Biochemist: How does a nanobody grip a surface that mixes greasy and aromatic side chains with charged ones, which are costly to strip of water? The target is PtpB, the low molecular weight protein-tyrosine-phosphatase of Staphylococcus aureus.

Its sequence is: MKILFVCTGNTCRSPLAESIAKEVMPNHQFESRGIFAVNNQGVSNYVEDLVEEHHLAETTLSQQFTEADLKADIILTMSYSHKELIEAHFGLQNHVFTLHEYVKEAGEVIDPYGGTKEMYVHTYEELVSLILKLKDIIC

The starting nanobody is: QLQLVESGGGLVQAGGSLRLSCTASGSTSVMGWFRQGPGKEREFVAYISVSSGSTYYADSVKGRFTISRDNAKNTLYLQMNSLKSEDTAVYYCAALPAYVADSAVVWGKGTRVTVSS

Structure prediction before any mutation:
């Protein structure tokens, strides 16, 4: 199964989610995209630190979300606005959800961008919780 | 190739207002604003879907900034009210071109906003 995580720039939330999911569920394919990304950028320093500290899968470079990415089995966005933007640009999709909505939780993944290390740690912990619930659903 | 031209930056006192403009040379599906403060990474400010008019704002600007678009002029606006020193940055227009498969985000050259106390 191929699953895409989507956030705005693909340097904070979605690549961190990708690295966590690859570690927790190595038998599935995970990638990430940004709805407003500059291609081939590295992750933020705090994300890289978290990946090293927790021995997660190596981070990937940023990639812009394109029509070809609609071929993924599931698309999981960090927020409702990301989902709405995909739908506004590409039409309604039956396989695009927020990560929270897919695992039957309320809320959105808070954007840590421009914030403190503590905010990134909170984002990491929230993503771990959500991705473990994702594992219970798809495995 | 789609080109974006920003204008409207300048020096303004805290509590003041500015309106930024960005004119696109072609059709777009999404347009938005990003900013880069001194010594900081580029951060998201706001975006708008051209077809639906749906908007989204970063929490740091919600309630103070308004993104809008004039379709006839192919121009994106950012109305910035209640400006704070933390809003000092180079503001970049960004867009996804319409009707182009595998499109990359197009960036403007930026317009500088300085908020003095």

Structural biologist: Every structure and binding effect here is computed rather than measured. Numbering runs sequentially along each chain, not by an antibody scheme. Each variant is made from the best design so far, the baseline. Initially that is the starting nanobody, which has no reliably predicted position on the target.

Biochemist: What does S29N/L96E do, in the binder's CDR1 and CDR3 loops?

Structural biologist: Predicted binding stays equally poor. Adding an amide and replacing leucine with an acid leaves the placement uncertain, so there are no contacts to interpret.

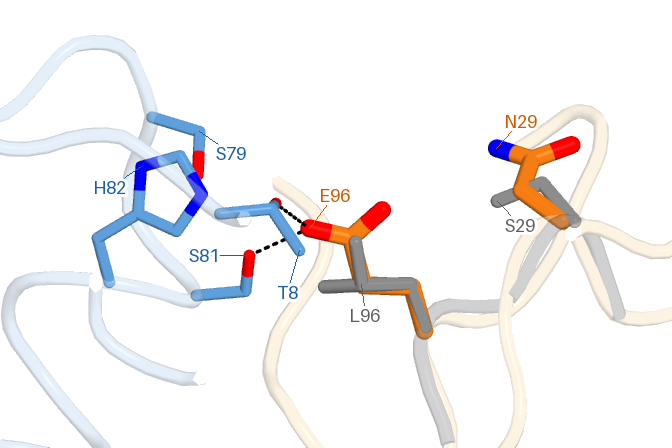
S29N/L96E near target T8, S81 and H82, with the old binder overlaid on the new pose, old side chains gray, new ones orange and target residues blue. These views use one predicted model apiece and draw its polar contacts as dashes; the text counts only contacts that most of the models share.

Biochemist: And V30I/L96G, in the same loops?

Structural biologist: Again, predicted binding is just as poor. Enlarging the valine while removing the leucine side chain yields no dependable pose, and the baseline stands.

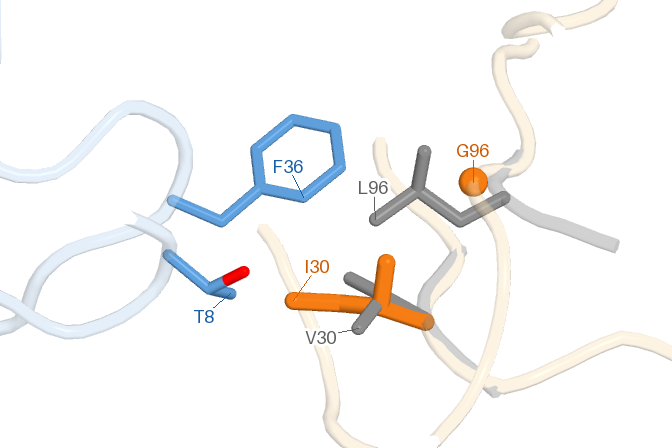
V30I/L96G near target T8 and F36, with the old binder overlaid on the new pose.

Biochemist: What about L96Y/A101R, both in CDR3?

Structural biologist: That is predicted to strengthen binding greatly, and it becomes the baseline. A definite pose emerges, with Y96 lying against target I35, F36 and H89 and hydrogen bonding to Q64 and the I35 backbone. Tyrosine offers both a broad ring and a hydroxyl, which leucine lacks. Binder R101 forms a salt bridge with target E67. Both edits look useful, but this variant cannot divide the credit.

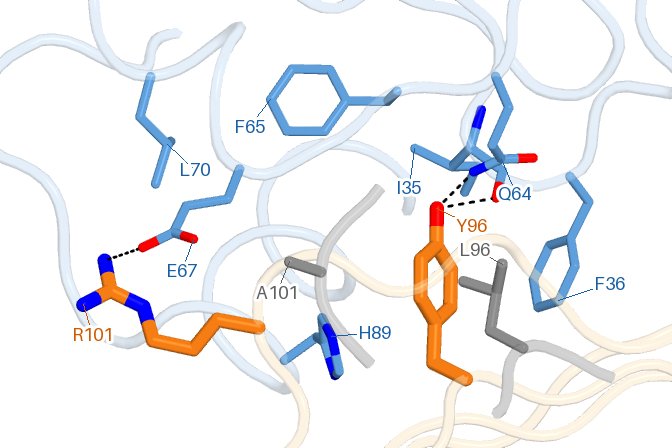
L96Y/A101R with target I35, F36, Q64, E67 and H89.

Biochemist: How does Y56R/D102N fare, just past CDR2 and within CDR3?

Structural biologist: Predicted binding is far weaker, and the pose becomes uncertain. In the baseline, Y56 rests against target S81 and E84 and hydrogen bonds to E84, while binder D102 sits near the like-charged target E67. Both edits seem sensible by charge alone. Losing the ring may outweigh that, though neither edit is isolated.

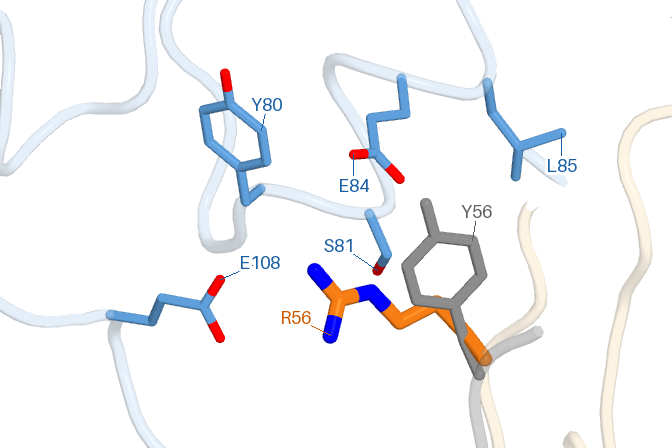
Y56R with target S81, E84 and L85.

Biochemist: What happens with two isoleucines, V30I/Y96I?

Structural biologist: They are expected to hurt badly. Binder V30 normally nestles against target F36 and L85, and isoleucine at 96 has neither tyrosine's ring nor its hydroxyl. No trustworthy pose remains.

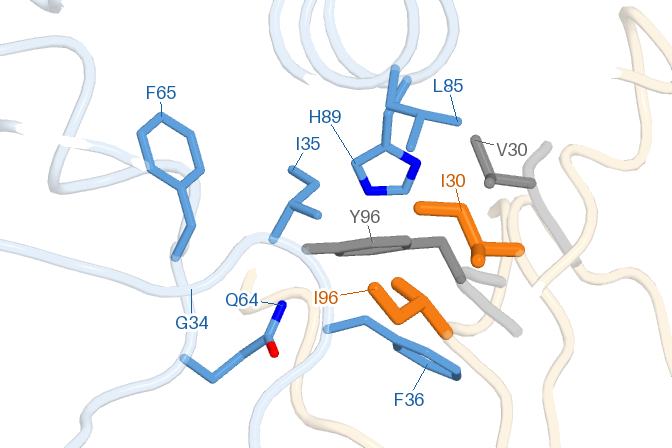
V30I/Y96I with target I35, F36, L85 and H89.

Biochemist: And Y96L/V100P, within CDR3?

Structural biologist: The predicted effect is negative. L96 keeps only the contact with target H89, losing both hydrogen bonds. Binder V100 only grazes H89, and proline finds no steady partner. Elsewhere, new backbone hydrogen bonds form, but binder R101 no longer lies along target E67, suggesting a shifted loop.

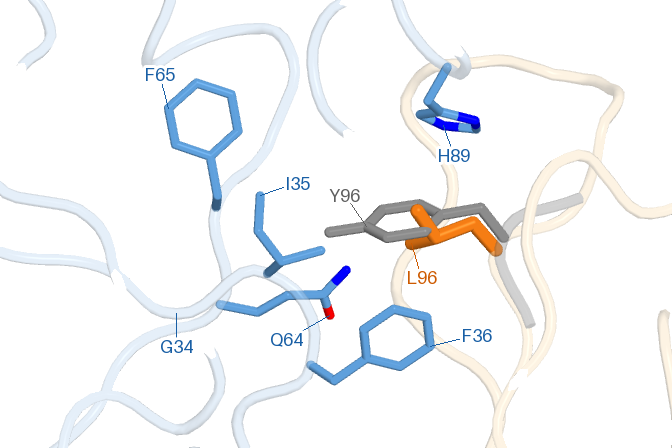
Y96L with target I35, F36, Q64 and H89.

Biochemist: What does S49V/P97H do, in CDR2 and CDR3?

Structural biologist: It is expected to reduce affinity sharply, leaving no reliable pose. Binder S49 and P97 merely brush target A88 and H89, respectively, so their contacts don't explain the loss.

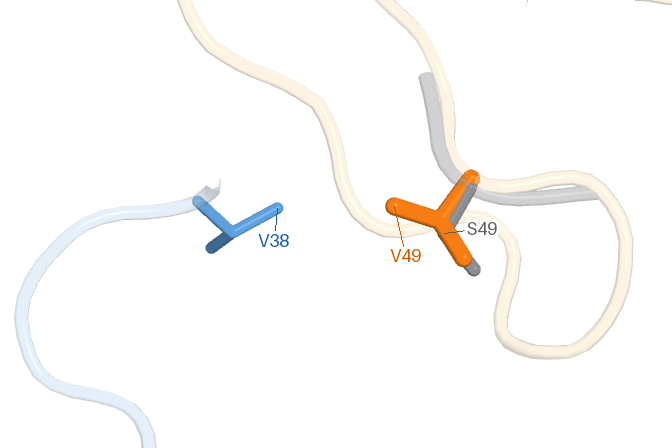
S49V near target V38, with the old binder overlaid on the new pose.

Biochemist: What about Y96I alone?

Structural biologist: It is predicted to weaken binding greatly. This edit is enough to unsettle the pose without V30I. I infer that a short, branched aliphatic side chain cannot replace tyrosine's packing and hydrogen bonds around target I35, F36 and Q64.

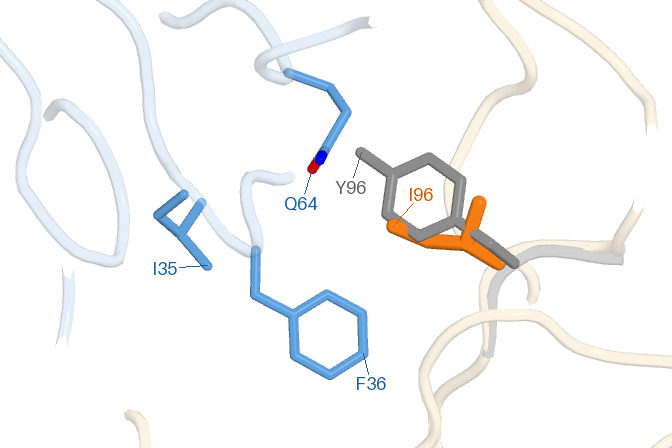
Y96I near target I35, F36 and Q64, with the old binder overlaid on the new pose.

Biochemist: And Y96L/D102R, which includes a charge reversal?

Structural biologist: Predicted binding is much weaker, with no settled placement. Arginine might attract target E67, but the tyrosine's interactions disappear at the same time. Since Y96L/V100P retains a pose, the arginine may bring a problem of its own.

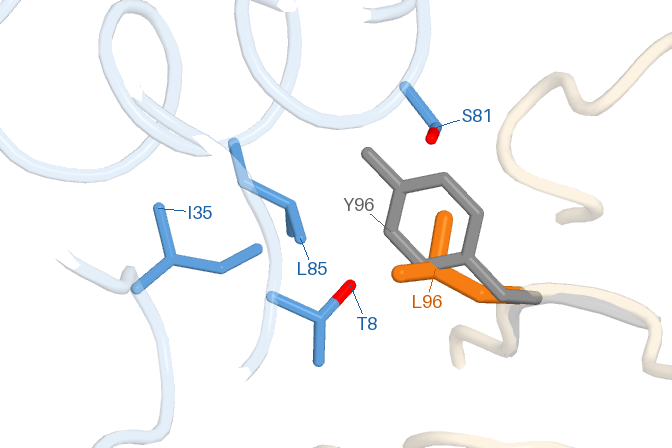
Y96L near target T8, I35, S81 and L85, with the old binder overlaid on the new pose.

Biochemist: How about S29N/Y96M?

Structural biologist: The predicted effect is strongly negative. Binder S29 hydrogen bonds to target H89, which Y96 also touches, and replacing both leaves the pose unresolved. Flexible methionine may be a poor substitute for the ring, but the asparagine could share the blame.

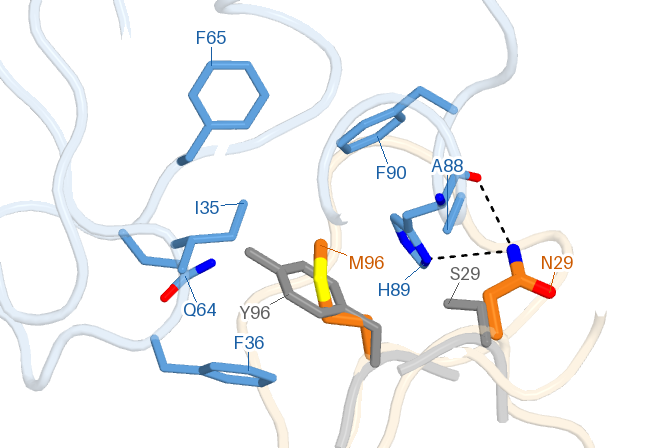
S29N/Y96M with target I35, F36, Q64 and H89.

Biochemist: What does M31I/G32L do, where CDR1 meets the framework?

Structural biologist: It is expected to hurt severely, and no credible pose survives. Binder M31 has no steady target contact, while G32 lightly touches target F36. Leucine might crowd that ring, or either edit might disturb the nanobody's own packing.

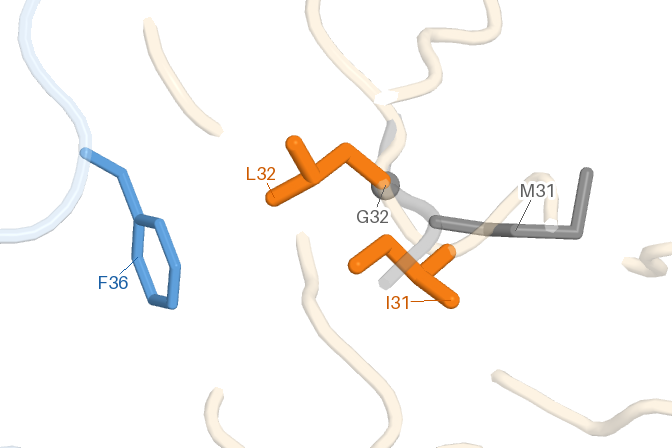
M31I/G32L near target F36, with the old binder overlaid on the new pose.

Biochemist: And D102S by itself?

Structural biologist: That is expected to enhance affinity, and it is carried forward. A small, neutral serine just skims target E67, probably relieving the repulsion between two carboxylates. Asparagine and arginine also remove the acid, but their variants carry other edits that could mask any benefit.

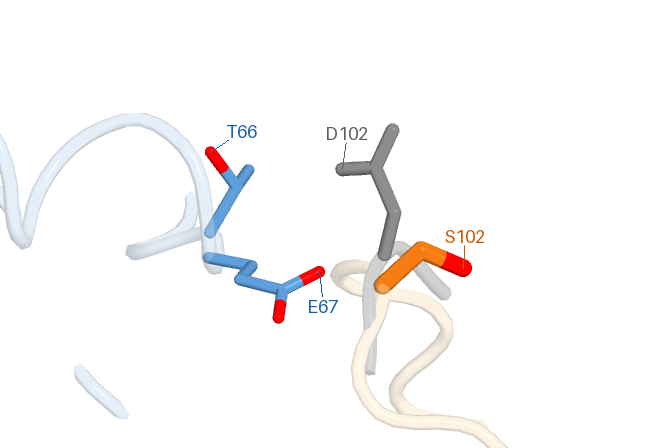
D102S with target T66 and E67.

Biochemist: What about S49L/Y56H, around CDR2?

Structural biologist: Predicted binding is stronger, and both edits join the baseline. Where serine hardly reaches target A88, L49 fits against E84, L85 and A88, plausibly covering more of that helix. H56 keeps a ring against target S81 and a hydrogen bond to E84. Binder R101 also gains a hydrogen bond to the target F90 backbone. Neither edit can be credited alone.

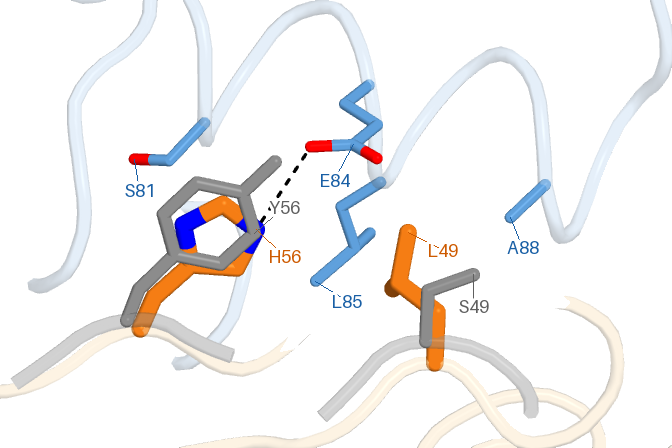
S49L/Y56H with target S81, E84, L85 and A88.

Biochemist: How does V30T/S54N compare, in CDR1 and CDR2?

Structural biologist: It is predicted to weaken binding. T30 still touches target F36 and L85, and N54 preserves serine's hydrogen bond to target E84, so the local contacts explain little. A hydroxyl may be unwelcome between those nonpolar residues. Although hydrogen bonds appear elsewhere, binder L49 loses target A88 and binder W107 loses target F36.

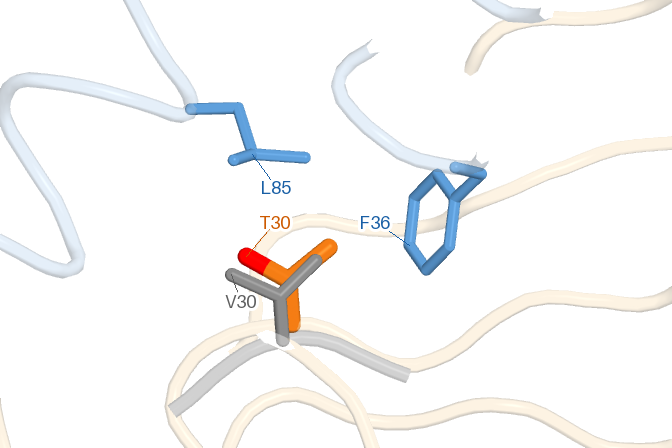
V30T with target F36 and L85.

Biochemist: And P97S/R101W, in CDR3?

Structural biologist: Predicted binding is about the same, so the baseline stays. Serine, like proline, only grazes target H89. Tryptophan gives up the salt bridge but spreads across target E67, L70, H89 and F90, hydrogen bonding with H89. Broader packing may offset the lost charge pair.

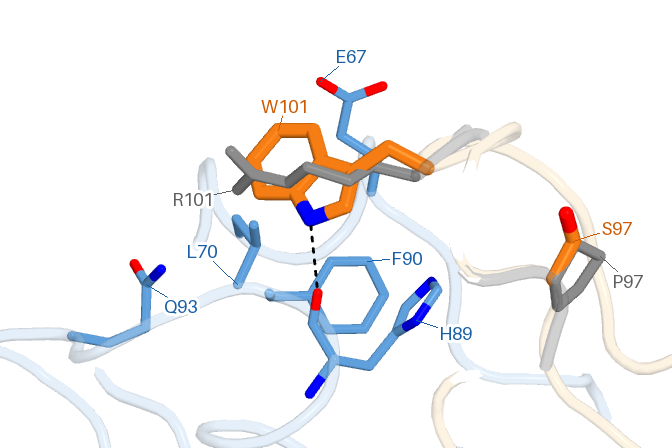
P97S/R101W with target E67, L70, H89 and F90.

Biochemist: What does Y96L alone do to this baseline?

Structural biologist: It is expected to reduce affinity. Leucine retains target F36 and H89, but loses I35, L85, F90 and both hydrogen bonds. This isolates tyrosine's advantage over leucine, though it doesn't separate the ring's contribution from the hydroxyl's.

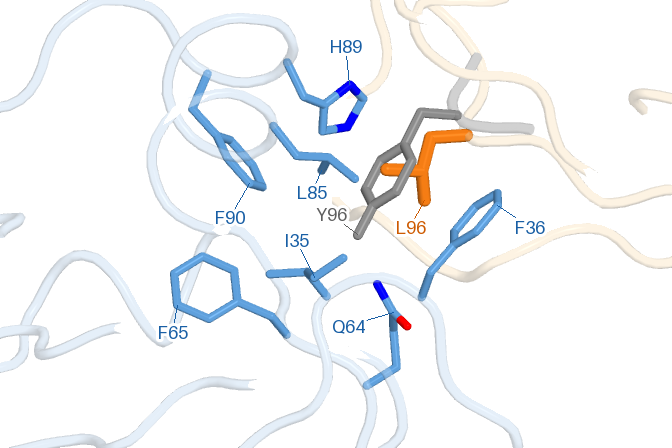
Y96L with target I35, F36, Q64, L85, H89 and F90.

Biochemist: Which design comes out best overall?

Structural biologist: The one carrying S49L/Y56H/L96Y/A101R/D102S, with a confidently modelled interface and far stronger predicted binding than the start.

Its sequence is: QLQLVESGGGLVQAGGSLRLSCTASGSTSVMGWFRQGPGKEREFVAYILVSSGSTHYADSVKGRFTISRDNAKNTLYLQMNSLKSEDTAVYYCAAYPAYVRSSAVVWGKGTRVTVSS

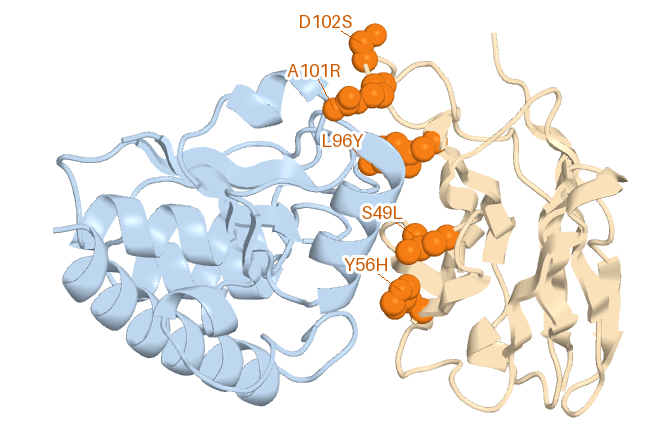
The whole final complex, with the target pale blue, the binder pale orange and side chains that differ from the start as orange spheres.

Biochemist: So what does this target want from a binder?

Structural biologist: The predictions favor tyrosine at binder 96, combining packing around target I35, F36 and H89 with hydrogen bonds to Q64 and the I35 backbone. Binder V30, F34, Y47, A94, V105 and W107 complete a largely nonpolar surround for target F36, and binder S29 hydrogen bonds to target H89.

Near target E67, they favor arginine at binder 101 and a small, neutral serine at 102, although tryptophan at 101 does comparably alongside P97S. Along the target helix bearing E84 and L85, they favor leucine at binder 49 paired with histidine at 56, with S54 supplying another hydrogen bond.

They argue against aliphatic replacements at binder 96 and aspartate at 102. More tentatively, because these edits come in pairs, they also disfavor bulk at 32, polarity at 30 and arginine at 56.